# Substitutions in an antibody Fv designed against PurS

The target was PurS, a subunit of phosphoribosylformylglycinamidine synthase from Bradymonadales, and the binder was an antibody Fv.

Target sequence: MPRARVLIHNRKGVFDPAGKVVEGGLERLGHQVKSVKVGKVIDLHFESGTSEEILAQVEKMCRELLVNPVIEDYVVEIEE

Starting design: VH: QVQLVQSGAEVKKPGSSVKVSCKASGYISIQLRINWVRQAPGQGLEWMGRVLVYIGLTDYAEKFKKRVTITADKSTSTAYMELSSLRSEDTAVYYCARPSNMDRALEYWGQGTLVTVSS VL: EIVLTQSPDFQSVTPKEKVTITCSANSAVVDVYWYQQKPDQSPKLWVHGTDDLVSGVPSRFSGSGSGTDFTLTINSLEAEDAATYYCHHGDWDTNTFGGGTKVEIK

Computed backbone of the complex, before any changes:
Amino acid sequence: MPRARVLIHNRKGVFDPAGKVVEGGLERLGHQVKSVKVGKVIDLHFESGTSEEILAQVEKMCRELLVNPVIEDYVVEIEE
Amino acid sequence: QVQLVQSGAEVKKPGSSVKVSCKASGYISIQLRINWVRQAPGQGLEWMGRVLVYIGLTDYAEKFKKRVTITADKSTSTAYMELSSLRSEDTAVYYCARPSNMDRALEYWGQGTLVTVSS
Amino acid sequence: EIVLTQSPDFQSVTPKEKVTITCSANSAVVDVYWYQQKPDQSPKLWVHGTDDLVSGVPSRFSGSGSGTDFTLTINSLEAEDAATYYCHHGDWDTNTFGGGTKVEIK
Repeated sequence: MPRARVLIHNRKGVFDPAGKVVEGGLERLGHQVKSVKVGKVIDLHFESGTSEEILAQVEKMCRELLVNPVIEDYVVEIEE
Repeated sequence: QVQLVQSGAEVKKPGSSVKVSCKASGYISIQLRINWVRQAPGQGLEWMGRVLVYIGLTDYAEKFKKRVTITADKSTSTAYMELSSLRSEDTAVYYCARPSNMDRALEYWGQGTLVTVSS
Repeated sequence: EIVLTQSPDFQSVTPKEKVTITCSANSAVVDVYWYQQKPDQSPKLWVHGTDDLVSGVPSRFSGSGSGTDFTLTINSLEAEDAATYYCHHGDWDTNTFGGGTKVEIK
């Protein structure tokens, strides 16, 4: 069963409230990090398709709905 | 080691076409995107377009979309940029470039291809 | 369409002095990228997303800015920093470069 994983994160310079909360929590626990970014993962399952067919569909879905191009970047991983 | 290797310099007549190739090697992903950027002598950088090599999906700069055709051969990880109806102002170094992972910055650049358009 | 305007076009600066390069967008952008280019060489990515120096870039460089106004600063100019610097904004379907700022050693 073909699958695509879309890994989405805010672009650098976009405020990331979840990342700030995690950063503060890590500091309170005694960890030092330069910064924290929190992203999202969208897993898509397909009935059928080659990696090429799936990538074409997923790229369209990202442009139309899954990813906000103003504030987010993404990576696609495909498994047939 | 990521590399982008371009085809050699060309001299062309006005009104003709040129096709420049760019072969990617090293880390290759299903999302390999090759951008084309030109630079006229003593001038700045000008983005022309891009191709997602694996599926041939293209985006073109408005200035060039009527004259440029960008194609790809996924089996060799090679992109091609063809510019038609050449004019003297098309004399430039043509670069290919690709972004780093999860970034829109153009981290890796080819060596550049000088195209000279003269009568 | 996003247009990036760099200022100044050219700077001749005494070694160890501060260099300031500005990049202004015609409407708000999330970030910009900076490139260094020396004569007869390909551009090199110099700063990721506004303020994140590429590995190997000297700490005398810094980037800053938000909205429409972005700055690349060299706080103590060295001879090897003489180059042309470009800002860049990228969208999924378009990319825009500033006109460049040439920095020379006086």

Every structure and binding effect we will see was computed, and none was measured. Numbering runs sequentially along each chain, rather than by an antibody scheme. Binder residues are marked heavy-chain or light-chain, and all others belong to the target.

Let us begin with the site. The heavy chain lay against a helical stretch from Ser51 to Arg63 and the strand from Glu72 to Ile78, reaching across to His9. The light chain met the loop from Arg11 to Val14 and a patch around Val67 and Pro69. Each variant was built on the best design so far, the parent, and compared with it.

## 1. Light-chain D31L

Light-chain Asp31, in CDR-L1, formed a salt bridge with the target's Arg11. The predicted effect of D31L was favorable for binding, and this variant became the parent.

The leucine packed against Arg11 and Gly13. Light-chain Tyr33 gained a hydrogen bond to Arg11 and light-chain His48 settled against Lys12, while light-chain Val30 lost Val14 and light-chain Asp51 lost its salt bridge to Lys12. Exposed salt bridges compete with water, so closer packing along this loop may have been worth more.

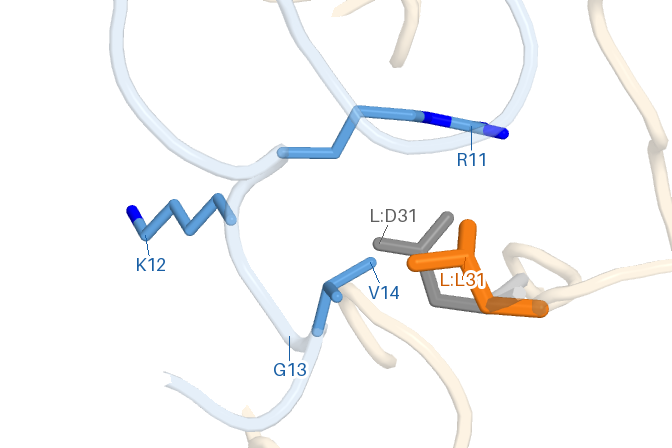
Light-chain D31L beside target Arg11, Lys12, Gly13 and Val14, with the old side chain gray, the new one orange and target residues blue. Throughout, dashed lines are the polar contacts of just the one model drawn; the text follows the consensus of the predictions, so the two can differ.

## 2. Heavy-chain R33N

Heavy-chain Arg33, in CDR-H1, made a salt bridge with Glu59 and a hydrogen bond to Tyr74. Per the model, R33N probably lowered affinity, so the parent stayed.

The asparagine held no steady contact, and light-chain Trp92 lost Cys62. A short, neutral amide presumably lacked the reach and charge to link the target's helix and strand.

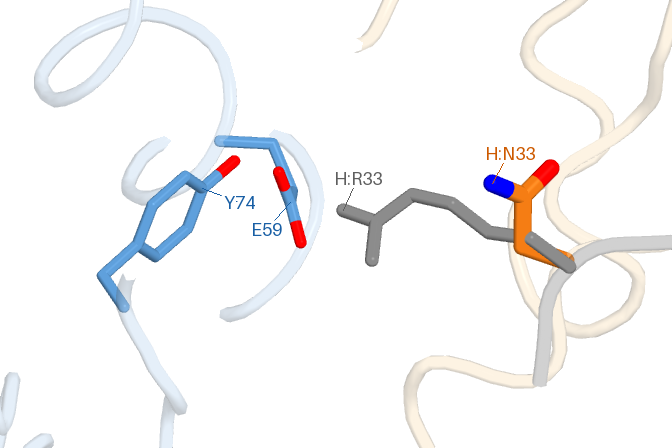
Heavy-chain R33N with target Glu59 and Tyr74.

## 3. Heavy-chain N101W

Heavy-chain Asn101, in CDR-H3, only grazed Val75. N101W rendered the binder neither more nor less potent in the prediction, and was not kept.

The tryptophan packed on Val75, heavy-chain Met102 reached Leu7 and Ile8, and heavy-chain Leu52 met Leu55, while light-chain Leu31 lost Gly13. Added packing, then, need not mean a better design.

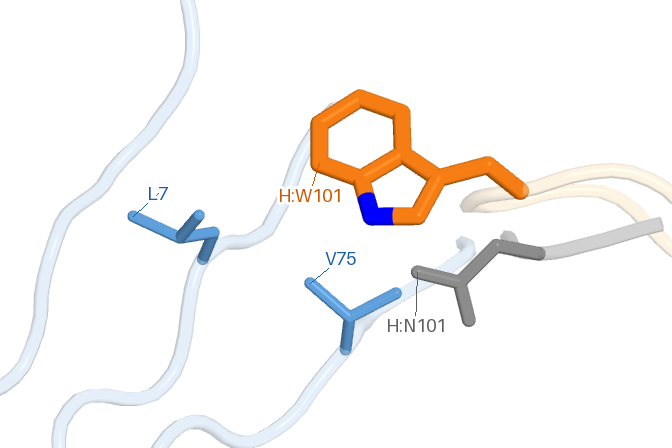
Heavy-chain N101W with target Leu7 and Val75.

## 4. Heavy-chain L57I

Heavy-chain Leu57, in CDR-H2, brushed Arg63. For L57I, the computed verdict was no change from the parent, which was retained.

The isoleucine made no lasting contact. Exchanging isomers at the rim of the interface probably put little at stake.

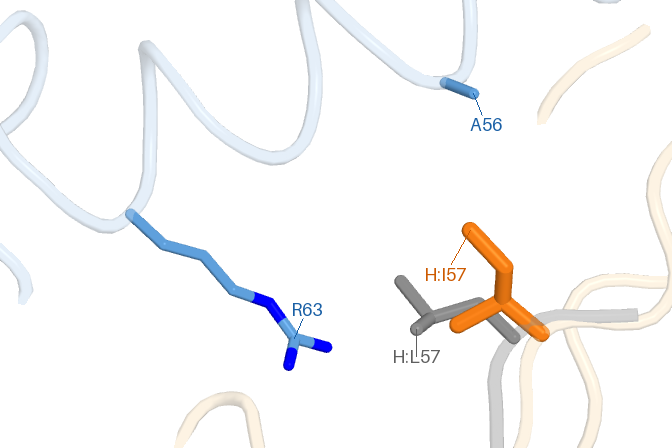
Heavy-chain L57I with target Ala56 and Arg63.

## 5. Heavy-chain L57H + light-chain L31V

Here heavy-chain Leu57 was again on the fringe of Arg63, and light-chain Leu31 lay against Arg11 and Gly13. With both substitutions installed, the Fv was predicted to be an equivalent binder, and neither was adopted.

The histidine hardly touched Arg63, the shorter valine kept only Gly13, and light-chain Asp93 gained a salt bridge with Arg63. Small gains and losses may have cancelled.

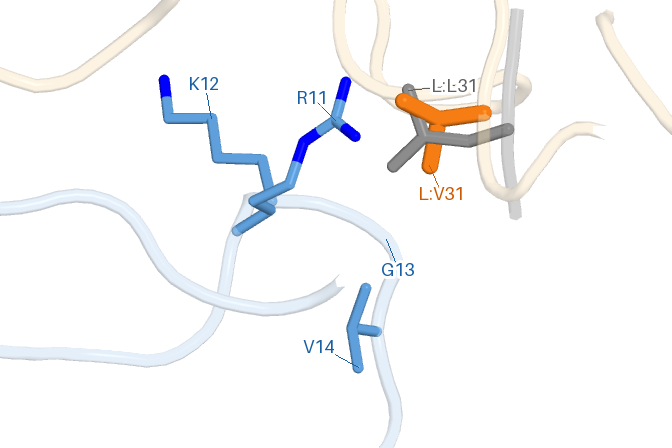
Light-chain L31V with target Arg11, Lys12, Gly13 and Val14.

## 6. Heavy-chain N101A + light-chain D52Y

Heavy-chain Asn101 had only a faint contact with Val75, as did light-chain Asp52, in CDR-L2, with Lys12. After this pair, the binder showed parity in predicted affinity with the parent, which stood.

The alanine had no stable partner, while the tyrosine lay against Lys12 and Gly13. Both positions appeared tolerant, although a pair can hide opposing effects.

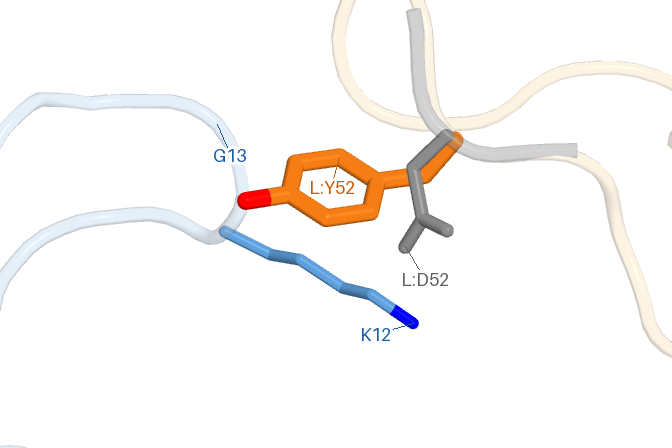
Light-chain D52Y with target Lys12 and Gly13.

## 7. Heavy-chain M102G + light-chain W92F

Heavy-chain Met102, in CDR-H3, packed on His9 and Val75. Light-chain Trp92, in CDR-L3, covered Cys62, Arg63, Val67, Pro69 and Tyr74. The computed effect of the pair was strongly favorable for binding, and both passed into the new parent.

The glycine made a backbone hydrogen bond to His9, and the phenylalanine kept the tryptophan's partners except Cys62. Heavy-chain Asn101 now packed on Val75, though heavy-chain Asp103 came near the like-charged Asp73. Removing a side chain may have let CDR-H3 settle closer, but this variant alone could not divide the credit.

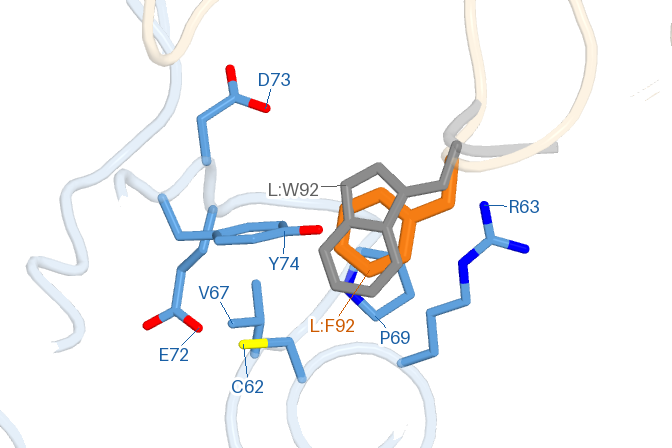
Light-chain W92F with target Cys62, Arg63, Val67, Pro69, Glu72, Asp73 and Tyr74.

## 8. Heavy-chain Y54F

Heavy-chain Tyr54, in CDR-H2, rested on Ser51, Glu52 and Leu55. According to the model, Y54F probably did not alter affinity, and the tyrosine stayed.

The phenylalanine kept the same partners, suggesting that the ring did the work and the hydroxyl was dispensable.

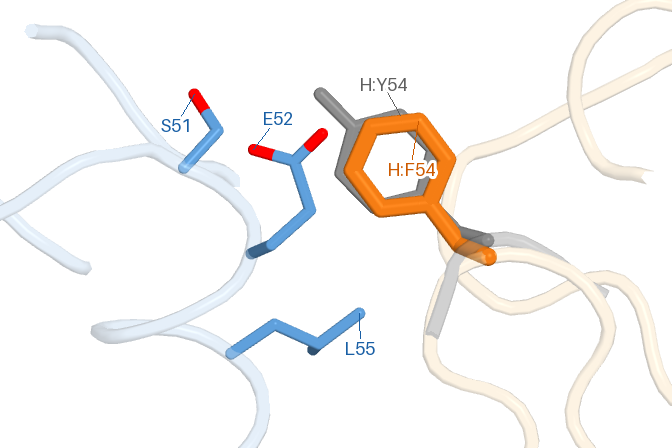
Heavy-chain Y54F with target Ser51, Glu52 and Leu55.

## 9. Light-chain D52E

In the current parent, light-chain Asp52 formed a salt bridge with Lys12. D52E left the binder's expected potency about the same, and was set aside.

The glutamate preserved the bridge and added packing on Lys12. A flexible lysine can probably accommodate either length of acid.

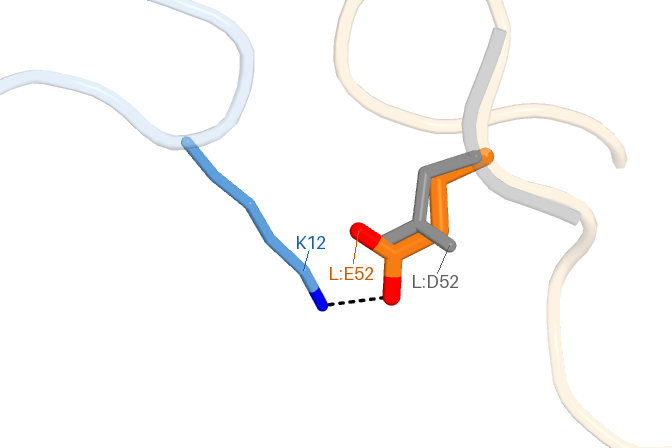
Light-chain D52E with target Lys12.

## 10. Heavy-chain G102F

Heavy-chain Gly102 held His9 through a backbone hydrogen bond. G102F was a predicted regression from the parent, so the glycine remained.

The ring packed on Leu7, His9, Tyr74 and Val75, and heavy-chain Asp103 no longer sat near Asp73. That sounds attractive, yet the hydrogen bond was gone. The side chain probably kept the backbone from its preferred position.

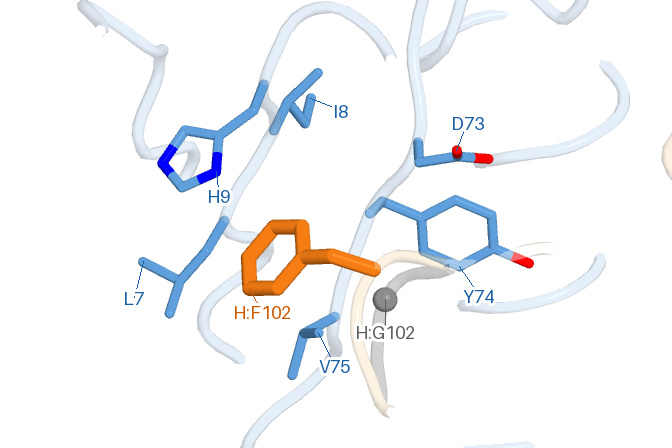
Heavy-chain G102F with target Leu7, Ile8, His9, Asp73, Tyr74 and Val75.

## 11. Light-chain F92W

Light-chain Phe92 packed on Arg63, Val67, Pro69 and Tyr74. With tryptophan restored, the Fv was modelled as an equivalent binder, and the parent kept its phenylalanine.

The tryptophan touched only Arg63 and Pro69, at no evident cost. This reversal separated the pair in variant 7, pointing to heavy-chain M102G as the main source of that gain.

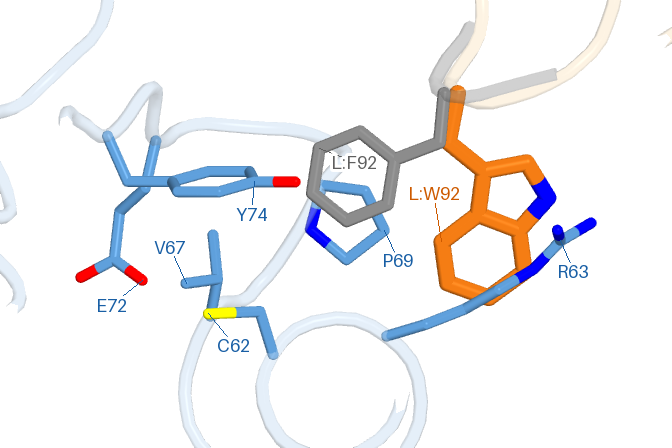
Light-chain F92W with target Cys62, Arg63, Val67, Pro69, Glu72 and Tyr74.

## 12. Heavy-chain R33N + N101M

Heavy-chain Arg33 engaged Glu59 and Tyr74, and heavy-chain Asn101 packed on Val75. After these substitutions, the binder showed a large loss in predicted affinity, and both were dropped.

The methionine kept Val75, but the new asparagine again found no steady partner. Heavy-chain Arg104 also lost its packing on Asp73, and light-chain Phe92 lost Arg63. Variant 2 makes R33N the likelier cause, though the methionine's share was not isolated.

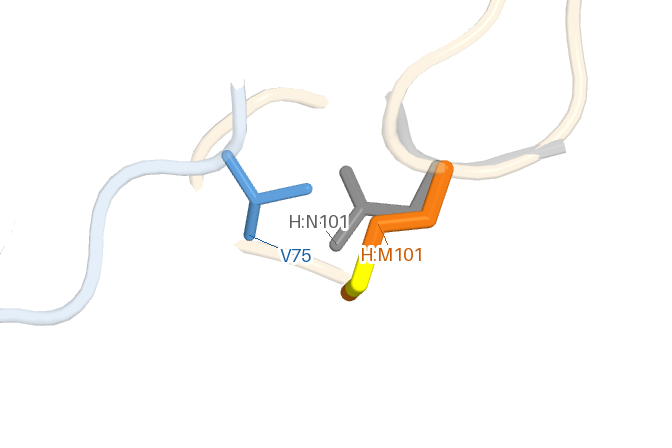
Heavy-chain N101M with target Val75.

## 13. Heavy-chain I30E

Heavy-chain Ile30, in CDR-H1, packed against Leu55 and Ile78. The modelled effect of I30E was unfavorable for binding, and the isoleucine stayed.

The glutamate merely skimmed Leu55, Val76, Glu77 and Ile78. Heavy-chain Gln31 and Arg33 lost their hydrogen bonds to Glu59 and Tyr74, respectively, and heavy-chain Asn101 lost Val75. A charge on this hydrophobic patch, near an acidic residue, probably unsettled the loop.

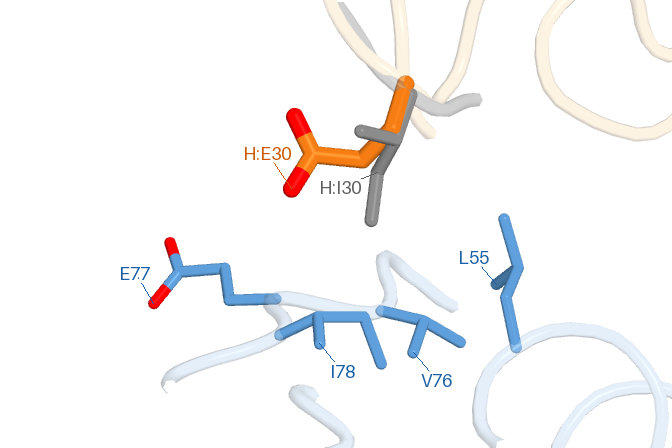
Heavy-chain I30E with target Leu55, Val76, Glu77 and Ile78.

## 14. Heavy-chain G102V

We return to heavy-chain Gly102 and its backbone bond to His9. Per the model, G102V probably lowered affinity, leaving the parent in place.

The valine packed on His9 without the hydrogen bond. Light-chain Asp52 gained packing on Lys12, but heavy-chain Asn101 lost Val75 and light-chain Leu31 lost Gly13. Like methionine and phenylalanine, valine seemed to obstruct the backbone's approach.

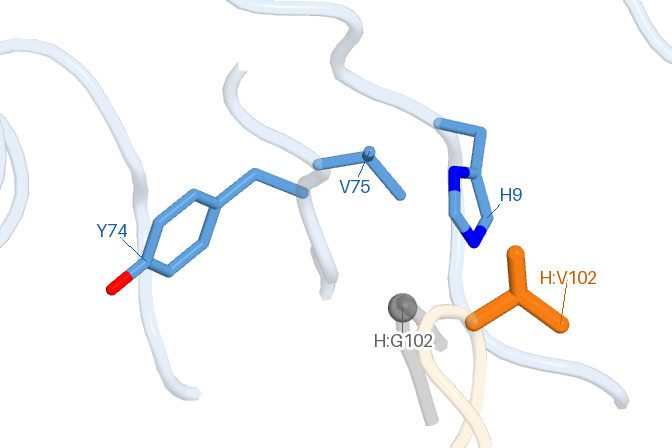
Heavy-chain G102V with target His9, Tyr74 and Val75.

## 15. Heavy-chain Q31N

Heavy-chain Gln31, in CDR-H1, hydrogen-bonded to Glu59 and the backbone of Val76, and packed on Val75 and Val76. Q31N rendered the binder more potent in the prediction, and was carried forward.

The asparagine kept the Val76 backbone bond and the Val75 packing but gave up its other contacts. Heavy-chain Ile30 gained Val76, while heavy-chain Asn101 lost Val75. The shorter amide may have drawn the loop toward the strand, though the contacts do not clearly explain the gain.

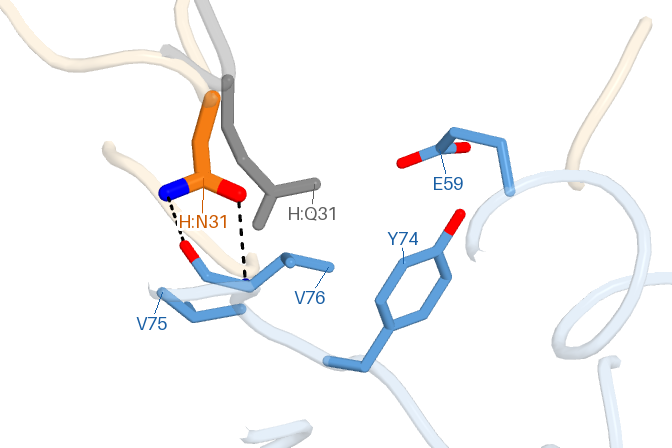
Heavy-chain Q31N with target Glu59, Tyr74, Val75 and Val76.

## The resulting design

Variant 15 was the best overall, carrying heavy-chain Q31N + M102G and light-chain D31L + W92F. It was predicted to bind far better than the starting design, with a confidently modelled interface.

Final design: VH: QVQLVQSGAEVKKPGSSVKVSCKASGYISINLRINWVRQAPGQGLEWMGRVLVYIGLTDYAEKFKKRVTITADKSTSTAYMELSSLRSEDTAVYYCARPSNGDRALEYWGQGTLVTVSS VL: EIVLTQSPDFQSVTPKEKVTITCSANSAVVLVYWYQQKPDQSPKLWVHGTDDLVSGVPSRFSGSGSGTDFTLTINSLEAEDAATYYCHHGDFDTNTFGGGTKVEIK

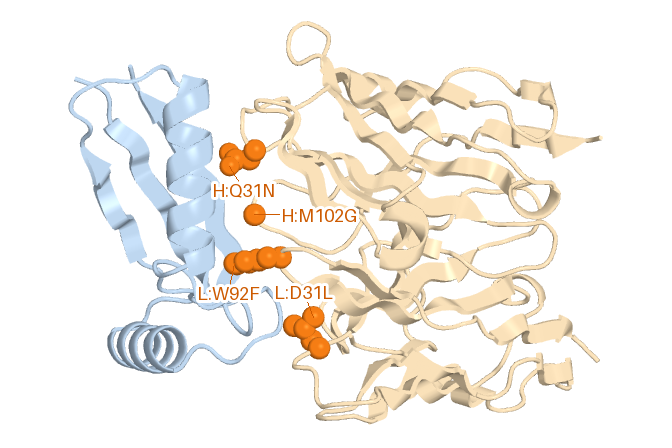
The final complex, with the target pale blue, the binder pale orange and side chains that differ from the start as orange spheres.

## What this target wants

The predictions favored a long, positive heavy-chain Arg33 linking Glu59 and Tyr74, and a hydrophobic heavy-chain Ile30 on Leu55, Val76 and Ile78. They preferred the short amide of heavy-chain Asn31 at the Val76 backbone, and heavy-chain Gly102, whose backbone could reach His9. Light-chain position 31 did better with nonpolar packing on the Arg11 loop than with an acid.

Either aromatic residue tried served at heavy-chain 54 and light-chain 92, while heavy-chain 57 and 101 and light-chain 52 appeared permissive. Salt bridges from heavy-chain Asp59 to Arg63, heavy-chain Lys74 to Glu52 and heavy-chain Arg104 to Asp73 were present at both start and finish, but their worth was untested.

Within the heavy chain, the predictions argued against trading Arg33 for a short neutral residue, putting an acid at position 30, or adding bulk at position 102, however much extra packing it offered.